Mutational analysis of a nanobody modelled against a PIN domain-containing protein

A binder at this site on a PIN domain-containing protein from Cyanophyceae faced a surface of mixed chemistry. Leucine, isoleucine and proline side chains lay among acidic and basic residues, spread over helices, strands and loops. The problem was to cover nonpolar surface without stripping water from charged groups that then had no partner. All structures and effects on binding described here came from computation and are plausible estimates, not measurements.

Target sequence: MKPVFADASYWIALFNRNDDLHAIAAELHRSIEAQNTRIITREMVLTEFLNFFTQAVGRTRQQAANSAMETRQYPNITVIPQTTELFDRALNLYTQRPDKQWSLTDCSSFVLMQDLEIQAALTHDKHFEQAGFQVLMRKVTD

Starting nanobody sequence: QVQLQESGGGLVQPGGSLRLSCAASGTAISELVMGWYRQAPGKERELVASIDPNGFTNYAESVEGRFTISRDNVKNTLYLQMNSLKPEDTAMYYCRDVLYNSWGQGTQVTVSS

Co-folded model of the target and the binder:
């Protein structure tokens, strides 16, 4: 089965039931589990997920941390470690595209997806579409 | 720093088989995202197959069902079993550590009648 890349917007939406995209993320999660779809994600992505909950305290903050730790344990999820090599390659892309509003995290994700020919991402972020990837977290409207 | 050395390329007739090997040193390949890439003359380098630390494999559509990526963690060696070879499989084949972006020097595979 073809793997998909998971961005921070997917993890945030899946964890936070009040997120506008929670219903879409939950539906995608069920489909992924039913098909045993392989998910590729990055430590930098999990960093953004946890940083999103910086202002949360107590139980919510702890639950976000537990979810990030559990992500490393799921058999269908591979968390790609952060390395200086990947940072430098992402930074090179970042400097080559001053015309884009792509974060360094976006660039690192794009580099990895190109290396592994991953064509689709669990994200709401339009930057993935700008980079030529399919964005899977879209609201269906008639 | 991982060092990668490919072997096993050669000339083969259509329908034949080859097994490529990539001997690695310096770092355990079981902890890496490893891939085989190929480049035909005048074309861009493309992914053929990959294997991640969890053992999950991915294949280019053009080779799925004919090629098998595998590894031997004791010998620290990556393999590509290539069956039912076609002239369009002719290329220089490269072993790569995707995580640290290390490449071997390549081994030539030529499929010709």
């Amino acid at each position: 089965m073809k793997p998909v890349f998971a961005d921070a917007s997917y993890w945030i939406a899946l964890f936070n039931r009040n997120d506008d995209l929670h219903a879409i993320a939950a539906e995608l999660h069920r489909s992924i589990e039913a098909q045993n779809t392989r998910i590729i994600t990055r430590e930098m992505v999990l960093t953004e997920f946890l940083n999103f909950f910086t202002q949360a305290v107590g139980r919510t903050r702890q639950q976000a941390a537990n979810s990030a730790m559990e992500t490393r344990q799921y058999p269908n999820i591979t968390v790609i470690p952060q390395t200086t090599e990947l940072f430098d390659r992402a930074l090179n892309l970042y400097t080559q595209r001053p015309d884009k509003q792509w974060s360094l995290t976006d660039c690192s994700s794009f580099v990895l997806m190109q290396d592994l020919e991953i064509q689709a991402a669990l994200t709401h972020d339009k930057h993935f579409e700008q980079a030529g990837f399919q964005v899977l977290m879209r609201k269906v409207t008639d | 720093q991982v060092q990668l050395q490919e072997s096993g390329g050669g000339l083969v007739q259509p329908g034949g088989s080859l097994r490529l090997s990539c001997a690695a040193s310096g770092t355990a390949i079981s902890e890496l995202v490893m891939g085989w890439y190929r480049q035909a003359p005048g074309k861009e380098r493309e992914l053929v197959a990959s294997i991640d630390p969890n053992g999950f494999t991915n294949y280019a559509e053009s080779v799925e069902g004919r090629f098998t990526i595998s590894r031997d963690n004791v010998k620290n060696t990556l393999y590509l079993q290539m069956n039912s070879l076609k002239p369009e499989d002719t290329a220089m084949y490269y072993c790569r550590d995707v995580l640290y972006n290390s490449w071997g020097q390549g081994t030539q595979v030529t499929v010709s009648s």

Residues were numbered sequentially along each chain, not by an antibody convention. Each variant carried one binder mutation and was compared with the template, meaning the best design up to that point.

(1) F was changed to K at position 56 in CDR2, where the ring had rested against target R38, P75 and N76. Predicted binding was worse than that of the template, and F56 was retained. The lysine touched R38 and P75 and made a backbone hydrogen bond to R38, but no longer reached N76. Exchanging a flat ring for a positive charge beside an arginine probably outweighed the added bond.

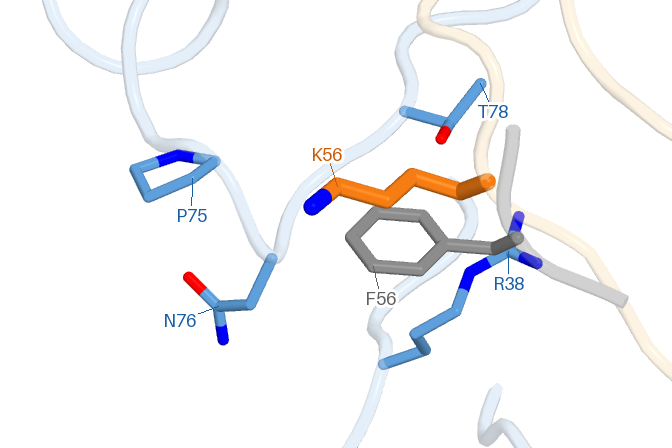
F to K at binder position 56, with the old side chain in gray, the new one in orange, and target R38, P75, N76 and T78 in blue. Only one of the repeated predictions is pictured each time, with dashes for its possible hydrogen bonds; a bond that most other predictions lack is treated as absent in the text.

(2) N was changed to D at position 101 in CDR3, where the amide had lain against target R89. On this prediction, the mutation would make binding stronger, and the variant became the template. The aspartate also lay against R89. Although this model showed no salt bridge between them, attraction between the opposite charges was the likely benefit.

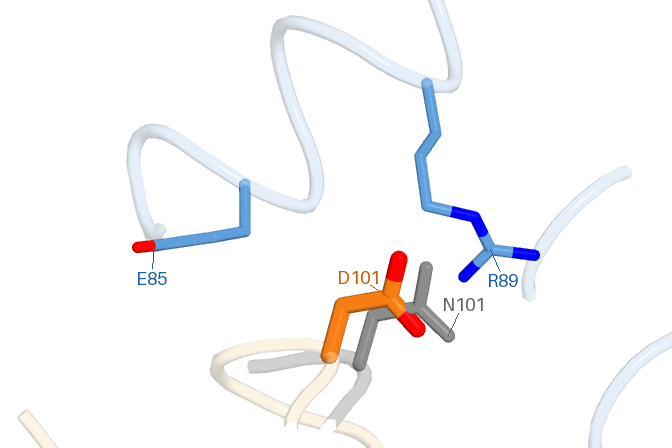
N to D at binder position 101, with target E85 and R89.

(3) N was changed to D at position 54 in CDR2. The asparagine had formed hydrogen bonds to target T78 and the backbone of I77. Contact with the target was predicted to weaken, and the mutation was not adopted. The aspartate only grazed target R38, I77 and T78. A carboxylate cannot donate hydrogen bonds as an amide does, and the nearby binder D52 may also have repelled it.

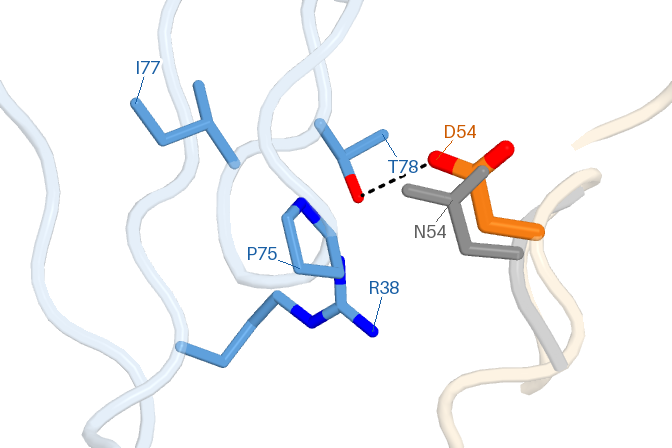
N to D at binder position 54, with target R38, P75, I77 and T78.

(4) D was changed to L at position 52 in CDR2. In the template, this aspartate had formed a salt bridge with target R38 and had both touched and hydrogen-bonded to T78. With leucine, the binder was expected to bind more tightly, and the mutation was carried forward. L52 sat against the target strand residues I40 and T78. Binder T57 gained a backbone hydrogen bond to R38, while binder N54 lost its bond to target I77. Nonpolar packing apparently repaid the lost polar interactions.

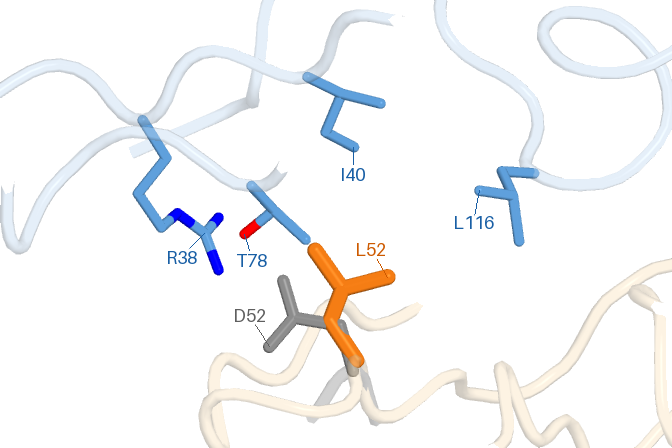
D to L at binder position 52, with target R38, I40, T78 and L116.

(5) L was changed to K at position 99 in CDR3, where leucine had contacted target P81 and made a backbone hydrogen bond to T83. The binder bearing lysine was predicted to engage the target far less tightly than the template did, and L99 was kept. The variant could not be placed reliably on the target, so no contacts could explain the result. One possibility was the cost of bringing a charge against nonpolar surface.

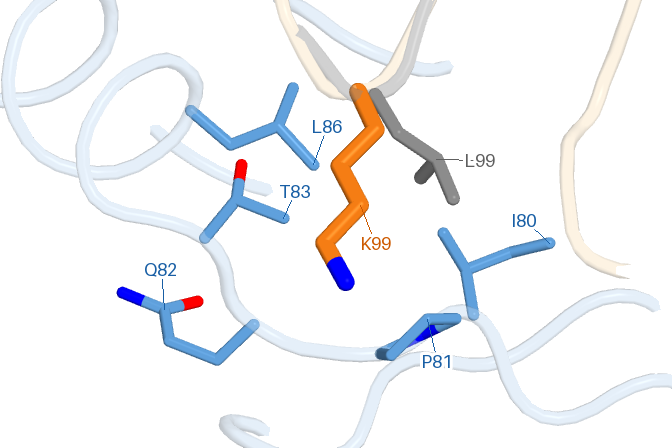
L to K at binder position 99, overlaid on the template's pose, with target I80, P81, Q82, T83 and L86.

(6) N was changed to D at position 58 in CDR2, where asparagine had rested on target P3. Computed binding was poorer than that of the template, which stayed as it was. The aspartate formed salt bridges with target K2 and R38 but gave up the contact with P3. These ion pairs may not have covered the cost of dehydrating the carboxylate and losing that packing.

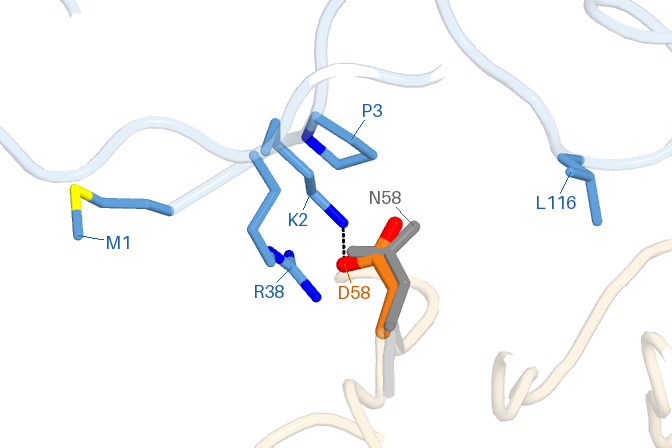
N to D at binder position 58, with target residues including K2, P3 and R38.

(7) P was changed to L at position 53 in CDR2, where proline had made only glancing contact with target T78. On this prediction, the mutation would make little difference to binding, and it was not kept. The leucine reached target P81, and binder D101 gained a salt bridge with target R89. The contacts did not explain why these additions brought no benefit.

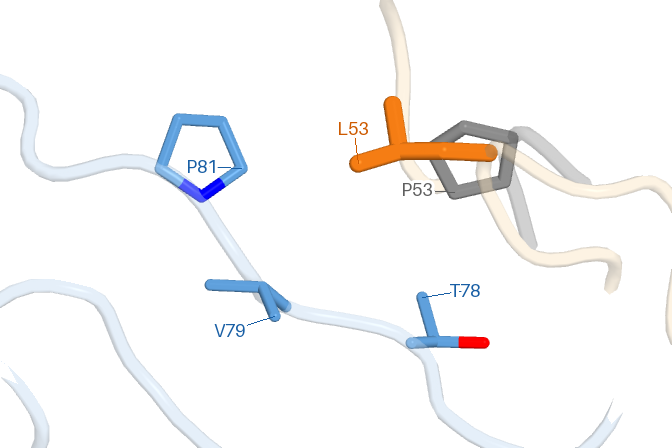
P to L at binder position 53, with target T78, V79 and P81.

(8) V was changed to R at position 98 in CDR3, where valine had sat against target D115. Contact with the target was expected to weaken greatly, and V98 remained. The model gave no dependable arrangement of the complex. Arginine can pair with aspartate in principle, but its long, charged side chain may not have fitted the space occupied by a compact valine.

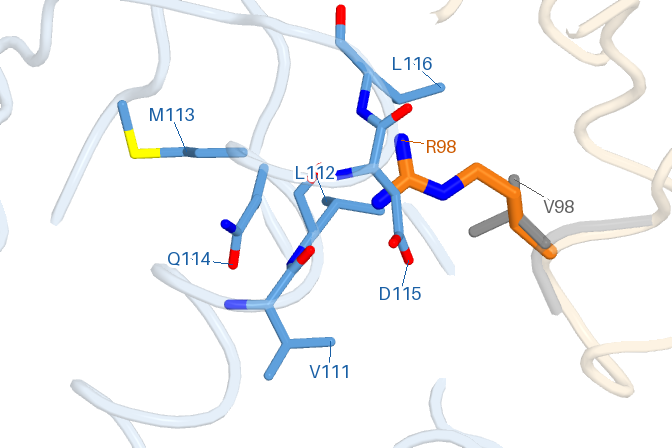
V to R at binder position 98, overlaid on the template's pose, with target V111 through L116.

(9) L was changed to Y at position 52, where leucine had covered target I40 and T78. With tyrosine, the binder was expected to bind much less tightly, so leucine stayed. The tyrosine kept both contacts and added target L116, which binder V98 now touched as well. The contacts alone did not account for the loss, although a rigid ring may have crowded the site or buried its hydroxyl without a partner.

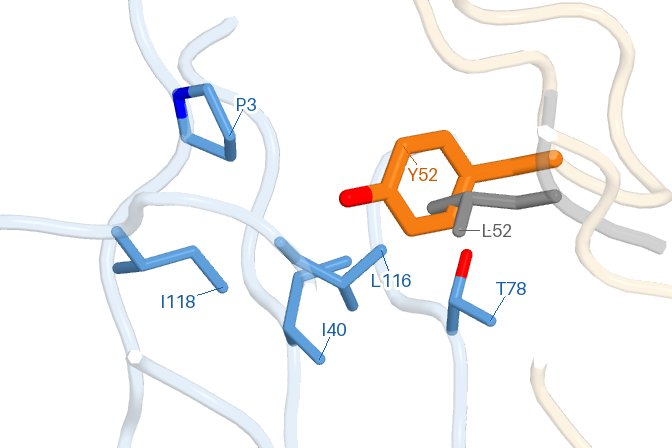
L to Y at binder position 52, with target P3, I40, T78, L116 and I118.

(10) L was changed to Y at position 99, replacing the residue that lay on target P81 and made a backbone hydrogen bond to T83. As modelled, this variant engaged the target far less tightly than the template did, and it was set aside. The tyrosine preserved both interactions and reached target I80, and binder N54 gained a hydrogen bond to the backbone of target P75. However, binder L52 lost contact with target T78, and binder V98 with target D115. The larger ring seemed to fit only at the expense of packing elsewhere.

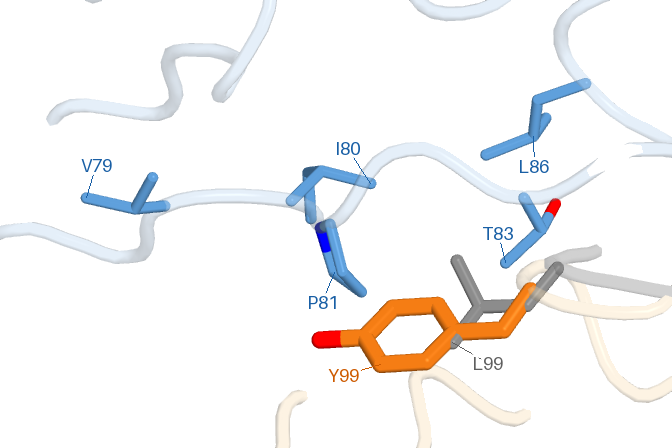
L to Y at binder position 99, with target V79, I80, P81, T83 and L86.

(11) T was changed to V at position 57 in CDR2, which had made a backbone hydrogen bond to target R38. Predicted binding was on par with that of the template, and T57 was retained. The valine had no persistent contact with the target, suggesting that the hydrogen bond had contributed little.

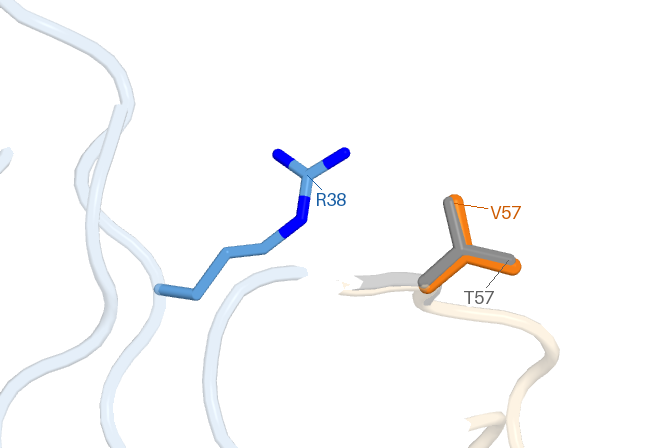
T to V at binder position 57, with target R38.

(12) N was changed to D at position 54, in a template that now carried L52 and in which the asparagine hydrogen-bonded to target T78. On this prediction, the mutation would strengthen binding, and the variant became the template. D54 kept the bond to T78 and formed a salt bridge with target R38. Binder F56 exchanged its contacts with target P75 and N76 for one with P3, and binder T57 lost its backbone bond to R38. The templates of this variant and variant 3 differed only at position 52, so the reversal depended on that residue. Removing D52 had probably relieved repulsion and freed R38 for another acidic partner.

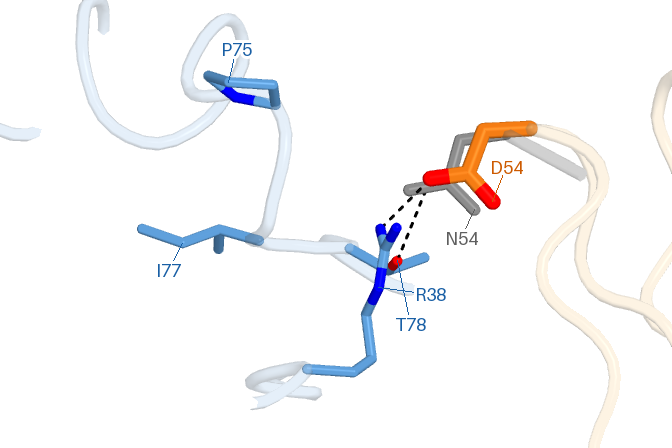
N to D at binder position 54, with target R38, P75, I77 and T78.

(13) Y was changed to H at position 59 in CDR2, which had made a backbone hydrogen bond to target K2. Contact with the target was predicted to persist essentially unchanged, and Y59 was kept. The histidine made the same bond, consistent with an interaction that did not require the tyrosine side chain.

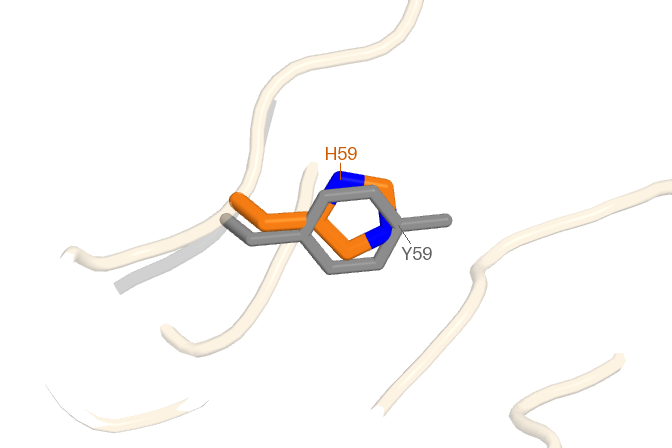
Y to H at binder position 59, with no target residue near enough to be drawn.

(14) D was changed to E at position 101, where the aspartate by now both touched target R89 and formed a salt bridge with it. With glutamate, the binder was expected to bind about as tightly, and D101 remained. The longer side chain kept both interactions and also touched target E85. Negative charge near R89 appeared to matter more than side-chain length.

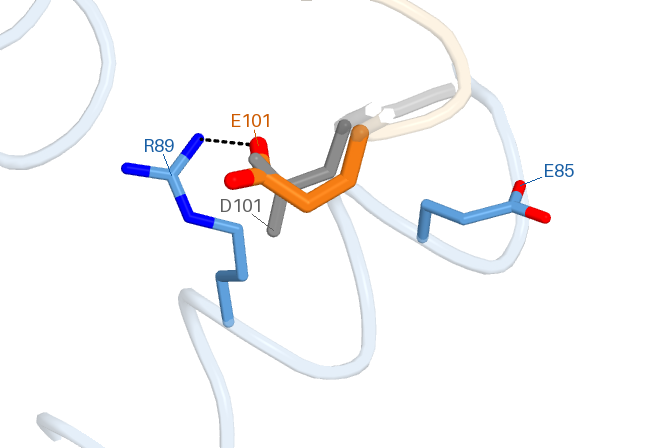
D to E at binder position 101, with target E85 and R89.

(15) Y was changed to Q at position 59, the residue with a backbone hydrogen bond to target K2. In the model, the binder bearing glutamine engaged the target about as tightly as the template did, and the mutation was not adopted. Q59 made no lasting target contact, but binder E61 now lay against K2 and formed a salt bridge with it. One interaction with the lysine may have substituted for another.

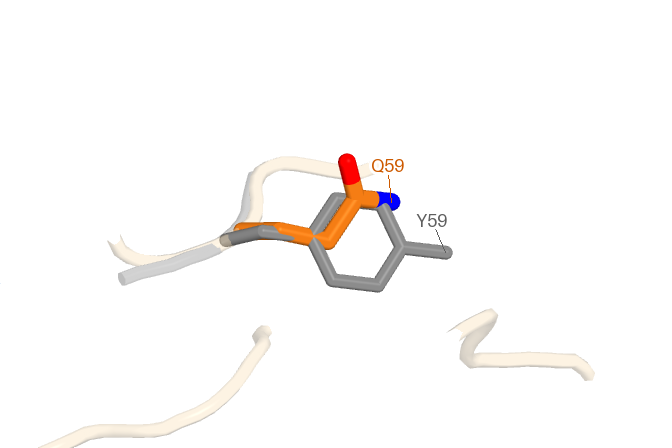
Y to Q at binder position 59, with no target residue near enough to be drawn.

(16) F was changed to L at position 56, where the ring now lay against target P3 and R38. Predicted binding was far worse than that of the template, and F56 was kept. The leucine touched R38 but not P3. Hydrophobicity alone seemed insufficient, perhaps because a broad aromatic face was needed to span both residues.

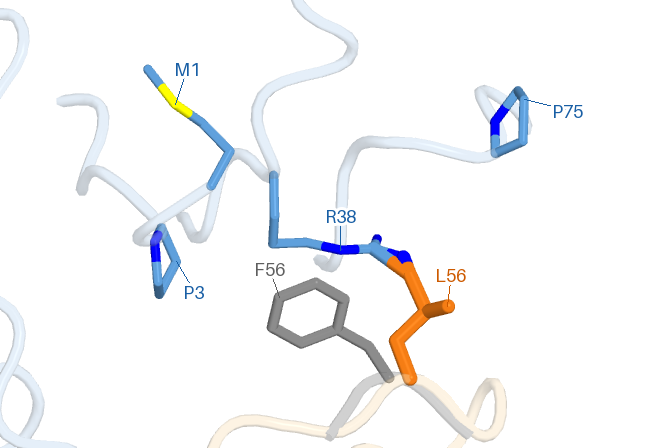
F to L at binder position 56, with target M1, P3, R38 and P75.

(17) F was changed to T at position 56, replacing the same ring on target P3 and R38. On this prediction, the mutation would make binding much weaker, and the template was unchanged. The threonine touched R38 and hydrogen-bonded to it but did not reach P3, and binder L52 lost contact with target I40. As with lysine at this position, a hydrogen bond apparently could not replace the packing of the ring.

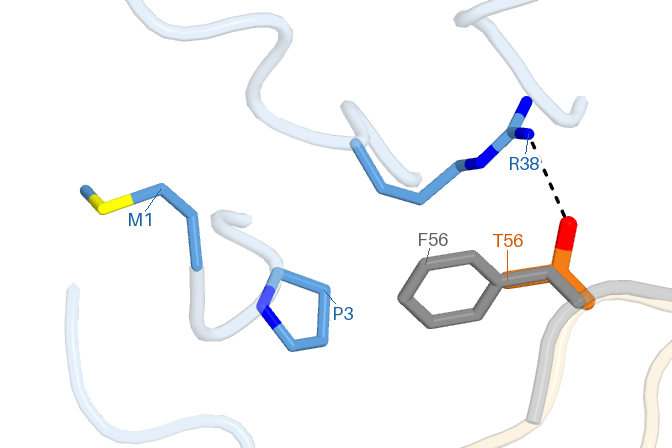
F to T at binder position 56, with target M1, P3 and R38.

The best design overall was variant 12, which combined D to L at position 52, N to D at position 54 and N to D at position 101. It was predicted to bind far better than the starting nanobody, and its interface was modelled with confidence.

Final nanobody sequence: QVQLQESGGGLVQPGGSLRLSCAASGTAISELVMGWYRQAPGKERELVASILPDGFTNYAESVEGRFTISRDNVKNTLYLQMNSLKPEDTAMYYCRDVLYDSWGQGTQVTVSS

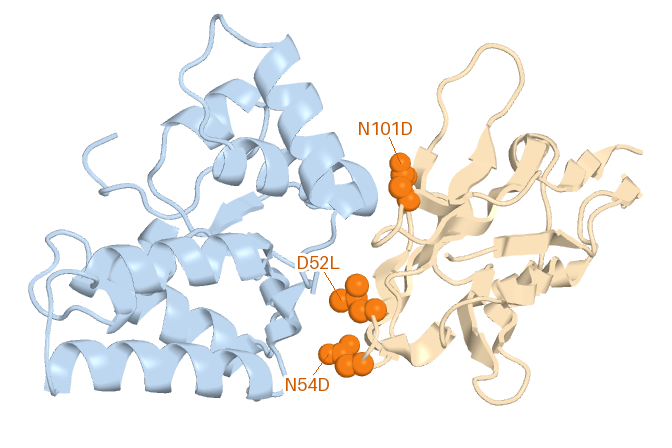
The final complex, with the target in pale blue, the binder in pale orange and the side chains that differ from the start as orange spheres.

The predictions favored a binder with closely fitted nonpolar side chains at four positions. In CDR2, these were leucine at 52 against target I40 and T78, and phenylalanine at 56 across target P3 and R38. In CDR3, they were valine at 98 beside target D115, and leucine at 99 on target P81 with a backbone bond to T83. Acidic residues were favored at two positions: aspartate or glutamate at 101 for target R89, and aspartate at 54 for target R38, the latter only once leucine had replaced D52. Neutral asparagine was preferred to aspartate at 58, against target P3, whereas positions 53, 57 and 59 tolerated the substitutions tried.

The rest of the modelled interface was never varied, so its preferences remained unknown. Binder V33, Y37, L47 and R96 contacted the target stretch from D115 to E117, and binder Y100 lay against target T83 and E85.

The predictions disfavored tyrosine at binder positions 52 and 99, basic residues at 56, 98 and 99, loss of the ring at 56, and aspartates at both 52 and 54. Extra contacts or salt bridges did not by themselves improve predicted binding, which was best when acidic residues met the two target arginines and the nonpolar packing was preserved.